An antibody Fv against NAD kinase, mutation by mutation

The surface covered by this antibody Fv was a patch of strands and adjoining loops on NAD kinase from Syntrophomonas wolfei subsp. wolfei, where charged and polar side chains lay among a few nonpolar ones. All structures and binding effects described here were predicted by computation, and none was measured in a laboratory.

Target sequence: MKIILVNNRFKENTEKKAQEIAGQLSALNVEVIIDNGLDEPYAGTVDFIMVLGGDGTMLRAARRYGQRAIPVLGVNMGTVGFLSNIEINELAEYLPLILREEYSLEARMMLEVAVFQQQSLLTRVFCLNELLLRSNSPRMLSFALEISGQKLEPYRGDGLIVSTTTGSTAYSLSAGGPIADPQLDAFIVTPVASHIINKRPLVVSPEREISLHLLEEREAIIGIDGQIKMDFGAENRVLIKRAPHPLLMVNLKAKPFFTSIDRSLQRQ

Starting binder: VH: QVQLVESGGGVVQPGRSLRLSCTASGFTFSSYGVHWVRQAPGKGLEWVAAISYEGSNKYYAESVKGRFTISRDNSKNILFLQMDSLRLEDTAVYYCAKDRIYYKGSFYGMDVWGQGTLVTFSS VL: DIQMTQSPSSVSASVGDRVTITCRASQGIKSWLAWYQQKPGKAPKLLIYAASSLQSGVPSRFSGSGSGSDFTLTISSLQPEDFATYYCQQDNYFPLTFGGGTKVEHK

A model of the two together, with the target as the first chain:
């Protein structure tokens, strides 16, 4: 059995804890690859991914490994979040179940984001929470949104968020979007400081193709999961689709989503 | 320099066929939707047809549907309009025009136009 | 088909005048309306797209406004080169349709 341990080297104690867990697993004849974010994603075959940390570390793991159909377990290291399943002090209790593959999986939709300059593909990335388009200057943006080839009313304002249902509790929520059950597959399209009266958040079928481009020359940024930033200008376009594979999240311990909402939002 | 040049206009008899061409240069033709627009002498503009950048989506005005066929050859940077069953009301200068934004699914304005080619009829 | 109605069909104006041309769609087209200028013997030139966005290279004395069904092109201070015919066009629904034109001519 081969496992990737994903940690965040910039969080105190996560690197030390990752080494301790790797030692415990090695003593059980489990091959361990540590991914602390510094190197390229591990390209070889693995059976399981264990994420040590909060939602931010899970987002990076999802972008790196989410399309490979590998079970991913979130292990909380002290900060309350939406994407962890067990606490670090429970790991020893659940480890036999992990090794016997006795767990259920919950599929979480991901976005496939393709950014172009004119006709050339600049990059393709996958994300778990959202794409953000926002102004990078004091001036507002004027931009077009197409859904499956149909032009909506032009957007004018600070930007736009296209999120998954998992991302509905992240930036989309702060911008006025709804909380969505992460078991649903959908896009949530949330305007950011729209100057157009009646621009409301939209919930859109995951079968749709969403595209964005600027209508006027402006400095803008594309943000992915709040962790990746790219410059975006009048010669760029972004296409957003449901990713080919969902993130496969491991359930070892029942954590009802709606109970988690109350705790996580109140702690903010 | 971004340029569109129409050709193939001329004098024809009603009921016959004619094929117009539009040669593009100075931009990546295969990245843009393109249109045909016509203008009868002394009259206003009439949109005729459009084709998506890859050629898979084609759109027609009702007045030409079933008689005209738009197509493109992206390897040669040429837009075509095959006009069958021509009628006297098809008399016009025919312009080709480039859409301003390349994107699958829609059109956002015609920012570059050719100088036009005239189609007229003999008695 | 969306019928586009322009008003007036012609206007006599002097250099320096503020000129306003209106365009009405037979049904809502959101803000997907373009304005074109055409001089005799020439191809049309794009001025405004998406109701209010100015095409590159077009002077700032041109402005567009409106949404839904009612749209306006304004020339804030008419210049000698602005005597021409102006067309609106909707690009929300197929077939794309032009207005009948408004001729701006010397007083």
């Amino acid at each position: 059995m081969k496992i990737i341990l994903v940690n965040n080297r910039f969080k105190e104690n996560t690197e030390k804890k990752a080494q301790e867990i790797a030692g415990q697993l090695s003593a059980l004849n489990v091959e361990v690859i540590i991914d602390n974010g510094l190197d390229e994603p591990y390209a070889g075959t693995v059976d399981f991914i264990m994420v040590l940390g909060g939602d931010g570390t899970m987002l990076r793991a999802a972008r790196r490994y989410g399309q490979r159909a590998i079970p991913v377990l979130g292990v909380n290291m002290g900060t309350v979040g939406f994407l962890s399943n067990i606490e670090i002090n429970e790991l020893a209790e659940y480890l036999p179940l992990i090794l016997r593959e006795e767990y259920s999986l919950e599929a979480r939709m991901m976005l496939e984001v393709a950014v172009f300059q004119q006709q050339s593909l600049l990059t393709r990335v996958f994300c778990l929470n959202e794409l953000l388009l926002r102004s990078n200057s004091p001036r507002m943006l004027s931009f077009a949104l197409e859904i499956s080839g149909q032009k909506l009313e032009p957007y004018r304002g600070d930007g736009l968020i296209v999120s998954t249902t998992t991302g509905s509790t992240a930036y989309s929520l702060s911008a006025g979007g709804p909380i969505a059950d992460p078991q649903l597959d959908a896009f949530i399209v949330t305007p950011v400081a729209s100057h157009i009266i009646n621009k409301r958040p939209l919930v859109v079928s995951p079968e749709r193709e969403i595209s964005l481009h600027l209508l006027e020359e402006r400095e803008a940024i594309i943000g992915i999961d709040g962790q990746i930033k790219m410059d975006f200008g009048a010669e760029n376009r972004v296409l957003i689709k449901r990713a080919p594979h969902p993130l496969l999240m491991v359930n070892l311990k029942a954590k009802p989503f709606f109970t988690s909402i109350d705790r996580s939002l109140q702690r903010q | 320099q971004v340029q569109l040049v129409e050709s193939g206009g001329g004098v024809v008899q009603p009921g016959r066929s004619l094929r117009l061409s539009c040669t593009a240069s100075g931009f990546t033709f295969s990245s843009y939707g393109v249109h045909w627009v016509r203008q009868a002498p002394g009259k206003g503009l009439e949109w005729v047809a459009a084709i998506s950048y890859e050629g898979s989506n084609k759109y027609y005005a009702e007045s030409v549907k079933g008689r005209f066929t738009i197509s493109r050859d992206n390897s040669k940077n040429i837009l075509f309009l095959q006009m069958d069953s021509l009628r006297l009301e098809d008399t016009a200068v025919y312009y080709c025009a480039k859409d301003r934004i390349y994107y699958k699914g829609s059109f956002y304005g015609m920012d570059v136009w050719g100088q036009g080619t005239l189609v007229t009829f003999s008695s | 088909d969306i019928q586009m109605t322009q008003s007036p069909s012609s206007v006599s104006a002097s250099v320096g005048d503020r000129v306003t041309i209106t365009c009405r769609a037979s049904q809502g087209i959101k803000s997907w309306l373009a304005w074109y200028q055409q001089k005799p013997g020439k191809a049309p030139k794009l001025l405004i797209y998406a109701a209010s966005s100015l095409q590159s290279g077009v002077p700032s004395r041109f402005s567009g406004s409106g949404s839904g069904s009612d749209f306006t092109l304004t020339i804030s201070s008419l210049q000698p080169e602005d005597f021409a015919t102006y067309y609106c066009q909707q690009d929300n629904y197929f077939p794309l349709t032009f207005g009948g034109g408004t001729k701006v001519e010397h007083k």

Binder residues are marked HC for the heavy chain or LC for the light chain, and unmarked residues belong to the target. Numbering runs sequentially along each chain.

In the starting model, Lys151 formed a salt bridge with LC Asp91 and lay against LC Trp32 and HC Tyr108. HC CDR3 reached across Glu146 and His213, HC CDR1 met Gln119, and LC CDR2 bordered Arg156 and Glu216. Each trial was compared with the parent sequence, the best design up to that point.

In trial 1, HC K104H, HC G105K and LC F94R left predicted binding about as it was. HC His104 hydrogen-bonded to His213, whereas the old lysine had only grazed Glu146. HC Lys105 added a salt bridge to Glu209 and a backbone hydrogen bond to Glu146, and LC Arg94 reached the Gly149 backbone. However, HC Tyr103 shifted from Ser211 and Arg237 to Gln119, and HC Tyr108 left Ala144, so gains and losses may have cancelled. The mutations were dropped.

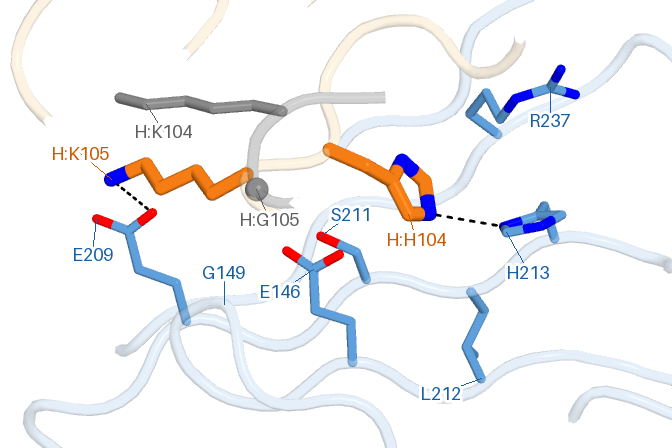
HC K104H and HC G105K near Glu146, Glu209 and His213, with old side chains gray, new ones orange and target residues blue. Dashes in these pictures mark polar contacts in a single prediction; only those that persist from model to model count as bonds in the text.

In trial 2, the computed effect of HC K104R on binding was neutral. The arginine formed a salt bridge with Glu209 but also approached Arg237, whose like charge may have offset the benefit. HC Tyr102 gained contacts, while HC Tyr103 traded its packing for a hydrogen bond to Glu146. The parent sequence stood.

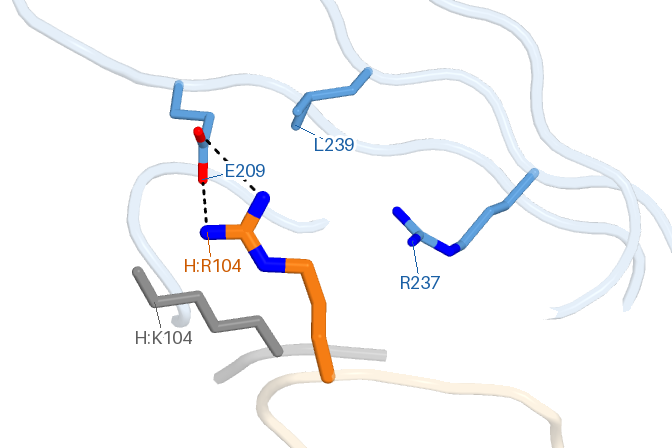
HC K104R beside Glu209, Arg237 and Leu239.

With LC S53K in trial 3, predicted binding got far worse. The serine in LC CDR2 had hydrogen-bonded to Glu216. A lysine might seem a natural partner for that acid, but the mutant could not be placed reliably on the target, so contacts could not explain the loss. It was discarded.

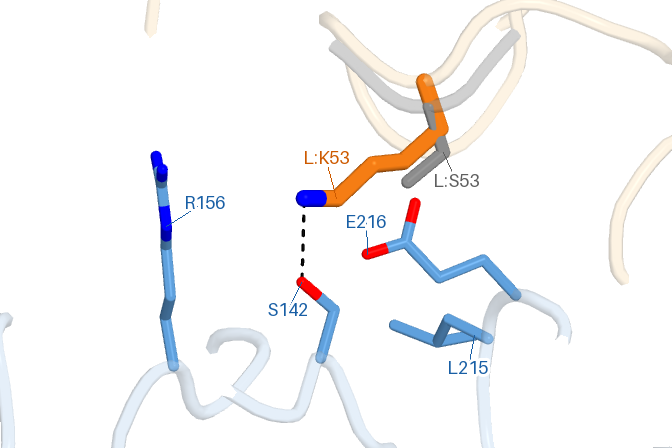
LC S53K with Ser142, Arg156, Leu215 and Glu216.

In trial 4, HC K104S and HC Y108F greatly strengthened predicted binding. HC Ser104 hydrogen-bonded to Glu146, which the lysine had hardly engaged. HC Phe108, lacking a hydroxyl, gave up its own bond to that acid and its packing against Ala144 and Leu215, but stayed against Lys151 and His213. Elsewhere, HC Tyr32 engaged Gln119, HC Tyr102 met Phe116, and HC Tyr103 lost its original packing. A short hydrogen-bond donor may have let the loop settle differently, although the trial did not separate the two mutations. Both entered the parent sequence.

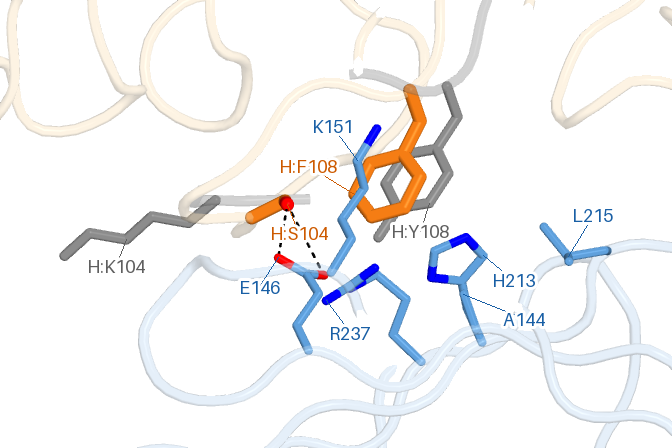
HC K104S and HC Y108F among Glu146, Lys151 and His213.

In trial 5, the modelled effect of HC F108Y with LC S53K was neutral. The tyrosine regained its hydrogen bond to Glu146. LC Lys53 exchanged the serine's bond, now to the Leu215 backbone, for one to Ser142 and a salt bridge with Glu216. Lysine was thus tolerated in this setting, but the added polar contacts brought no net gain, and neither mutation was kept.

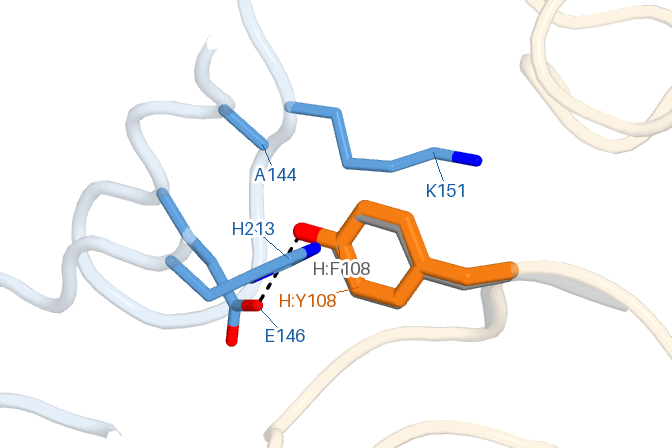
HC F108Y near Ala144, Glu146, Lys151 and His213.

When it came to HC S104Y and HC F108Y in trial 6, predicted binding fell sharply. HC Tyr108 bonded to Glu146, but HC Tyr104 only brushed it, and HC Tyr32 lost Gln119. The bulky ring probably could not put its hydroxyl where the serine's had been. The pair was rejected.

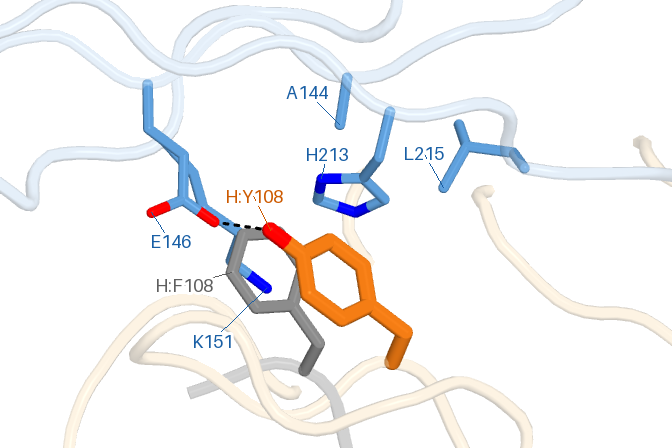
HC F108Y with Glu146, Lys151, His213 and Leu215.

In trial 7, HC S104A and HC F108Y weakened predicted binding and were not kept. HC Tyr108 again bonded to Glu146, while alanine had no hydroxyl to continue the serine's bond. This variant differed from the previous one only at HC position 104, so its milder loss suggested that a small side chain fitted better there, though smallness alone seemed insufficient.

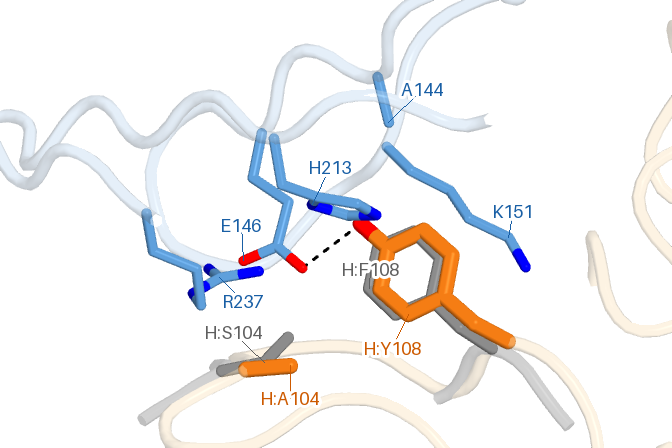
HC S104A and HC F108Y near Glu146, His213 and Arg237.

In trial 8, the predicted effect of HC G105K, HC S106A and LC F94R was slightly positive. HC Lys105 preserved the glycine's backbone bond to Glu146. HC Ala106 rested against Gly149 as well as Lys151, and LC Arg94 in CDR3 donated a hydrogen bond to the Gly149 backbone, where phenylalanine had made no lasting contact. Better coverage of that target loop may have helped, but no single mutation could be credited. All three were carried forward.

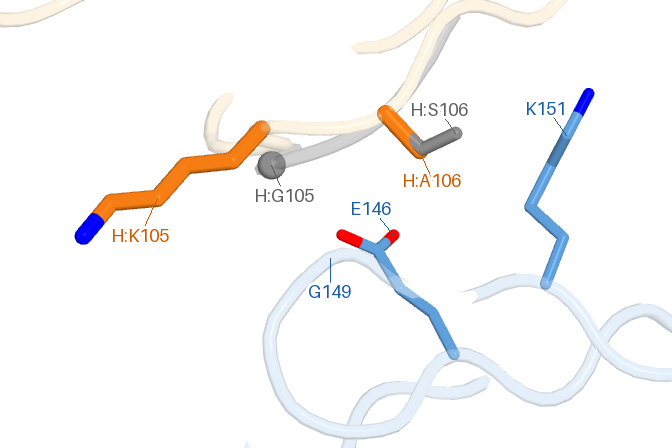
HC G105K and HC S106A beside Glu146, Gly149 and Lys151.

With HC S104D, HC F108Y and LC S53K in trial 9, computed binding got much worse, and the set was discarded. The replaced serines had bonded to Glu146 and the Leu215 backbone, but the new complex was too uncertain for its contacts to be read. Repulsion between aspartate and Glu146 was plausible, although LC S53K had also been damaging alone.

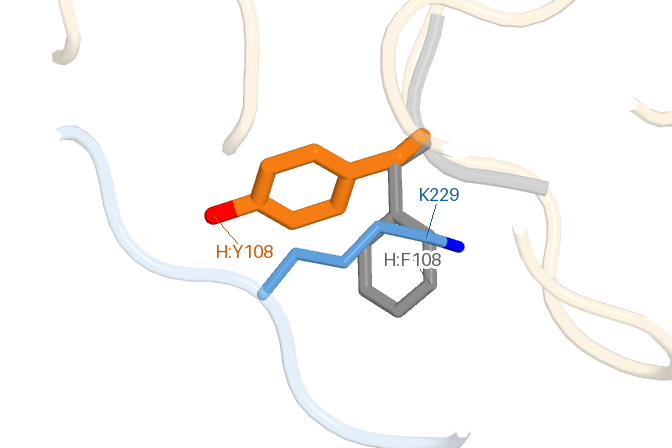
HC F108Y near Lys229, with the old binder laid onto the new pose.

In trial 10, HC K98R and HC F108Y slightly strengthened predicted binding. HC Tyr108 kept the ring's packing against Lys151 and His213 and added a hydrogen bond to Glu146, alongside that from HC Ser104. Neither lysine nor arginine at HC position 98, at the base of CDR3, made lasting contact with the target. The hydroxyl offered the visible explanation, but an indirect contribution from arginine remained possible. Both mutations joined the parent sequence.

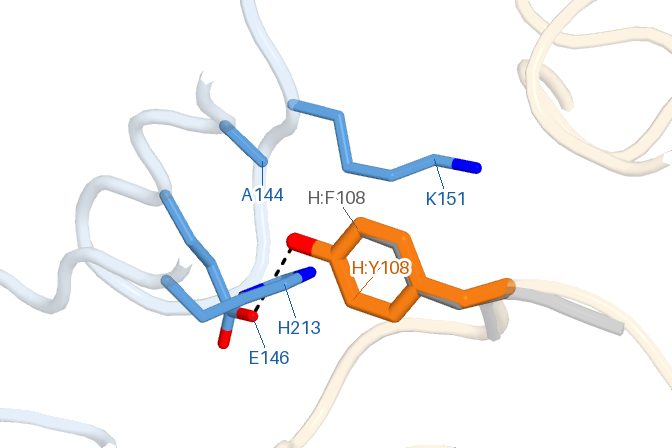
HC F108Y among Ala144, Glu146, Lys151 and His213.

In trial 11, the computed effect of HC R98K, HC D99E and LC S53H was probably negative. Neither HC position engaged the target before or after. LC His53 bonded to Ser142 and lay against Leu215 and Glu216, but lost the serine's bond to the Leu215 backbone. Either that exchange or altered support for HC CDR3 could have been responsible. The parent sequence was retained.

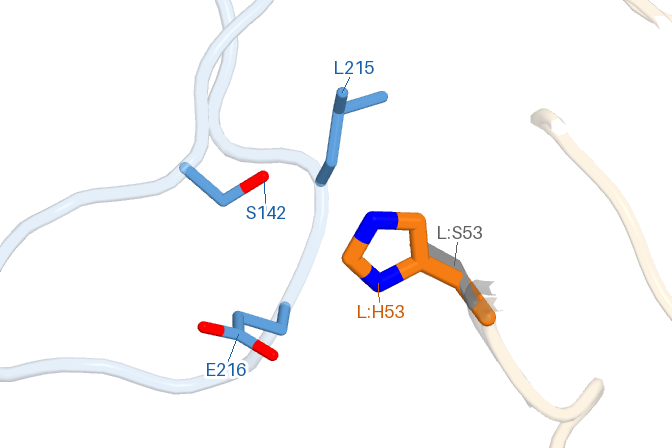
LC S53H beside Ser142, Leu215 and Glu216.

As for HC R98K, HC S104P and LC S53H in trial 12, predicted binding probably got worse, and none was adopted. The histidine made the same exchange as before, and HC Lys98 stayed off the target. Proline, with neither a hydroxyl nor a backbone NH to donate, lost the bond to Glu146 and may have constrained the loop. LC Lys30 also lost its bond to the Lys151 backbone.

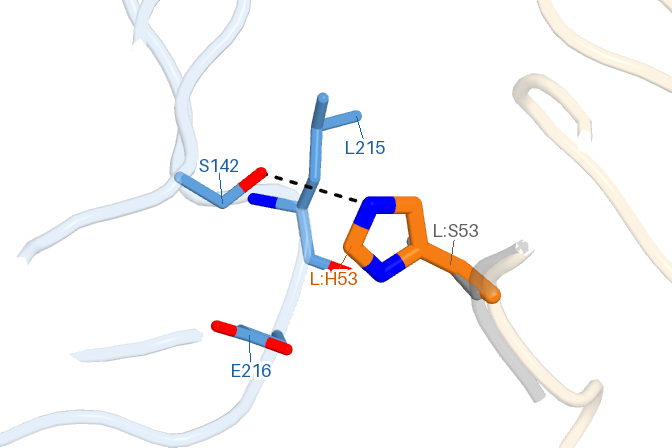
LC S53H with Ser142, Leu215 and Glu216.

In trial 13, HC R98K, LC S53H and LC N92E left modelled binding essentially unchanged. LC His53 repeated its contacts, and LC Glu92, like the asparagine before it, only skimmed Lys151 without forming a salt bridge. LC Arg94 recovered its Gly149 bond, which had lapsed in the parent sequence, while HC Lys105 lost its backbone bond to Glu146. These shifts may have balanced, and the mutations were set aside.

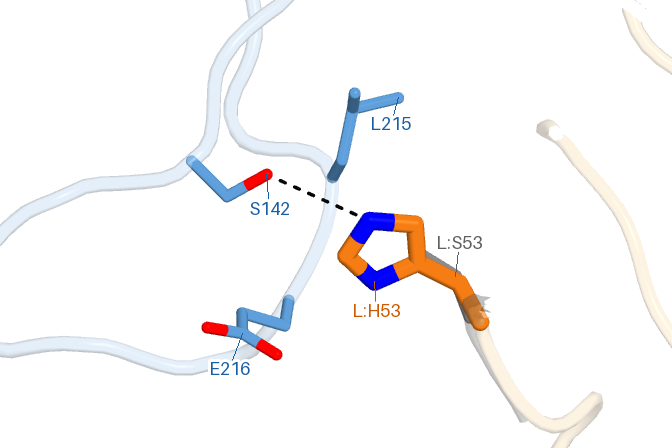
LC S53H near Ser142, Leu215 and Glu216.

In trial 14, the predicted effect of HC Y32F was neutral. Phenylalanine at this CDR1 position kept the packing against Gln119 but lost the hydrogen bond, suggesting that the hydroxyl added little, perhaps because water could satisfy the glutamine equally well. Tyrosine was retained.

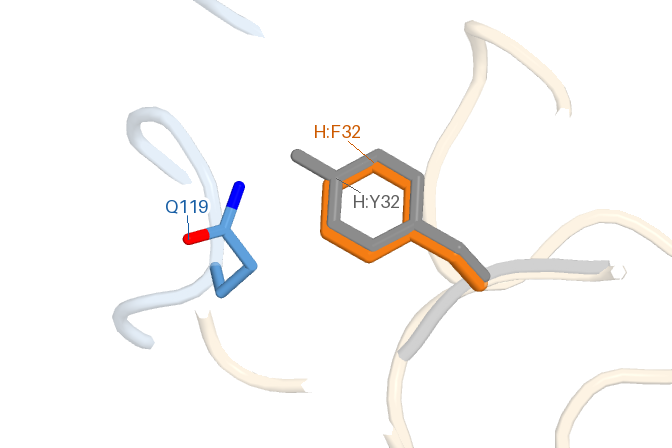
HC Y32F beside Gln119.

The best design overall came from trial 10. It carried HC K98R, HC K104S, HC G105K, HC S106A and LC F94R, with HC Tyr108 restored. It was predicted to bind far better than the starting Fv, and its interface was modelled with confidence.

Final binder: VH: QVQLVESGGGVVQPGRSLRLSCTASGFTFSSYGVHWVRQAPGKGLEWVAAISYEGSNKYYAESVKGRFTISRDNSKNILFLQMDSLRLEDTAVYYCARDRIYYSKAFYGMDVWGQGTLVTFSS VL: DIQMTQSPSSVSASVGDRVTITCRASQGIKSWLAWYQQKPGKAPKLLIYAASSLQSGVPSRFSGSGSGSDFTLTISSLQPEDFATYYCQQDNYRPLTFGGGTKVEHK

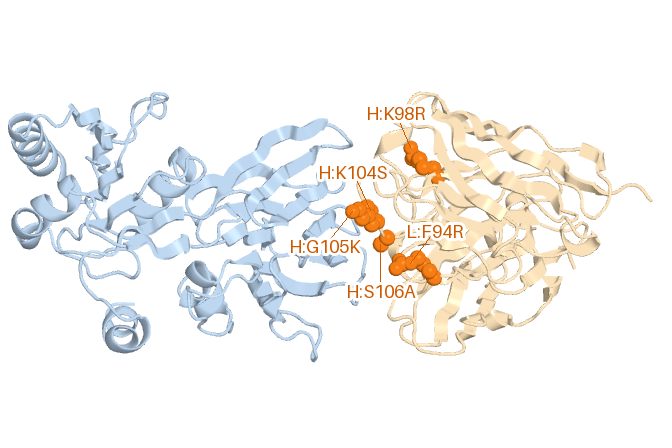
The whole final complex, with the target pale blue, the binder pale orange and side chains that differ from the start as orange spheres.

Taken together, the predictions favored a binder that offered hydrogen-bond donors to Glu146 and surrounded Lys151. That meant a small hydroxyl-bearing serine at HC position 104 and an aromatic ring, tyrosine or phenylalanine, at HC position 108. LC Trp32 and LC Asp91 supplied further packing and a countercharge for Lys151, while HC Tyr102 and HC Tyr103 covered Phe116, Gln119 and Arg237, although these four binder residues were never varied. Either aromatic tried at HC position 32 served against Gln119, and serine was the safest choice at LC position 53. The predictions argued against tyrosine, alanine, aspartate and probably proline in place of HC Ser104, each tested alongside other mutations, and gave no reason to add long basic side chains merely to reach Glu209 or Glu216.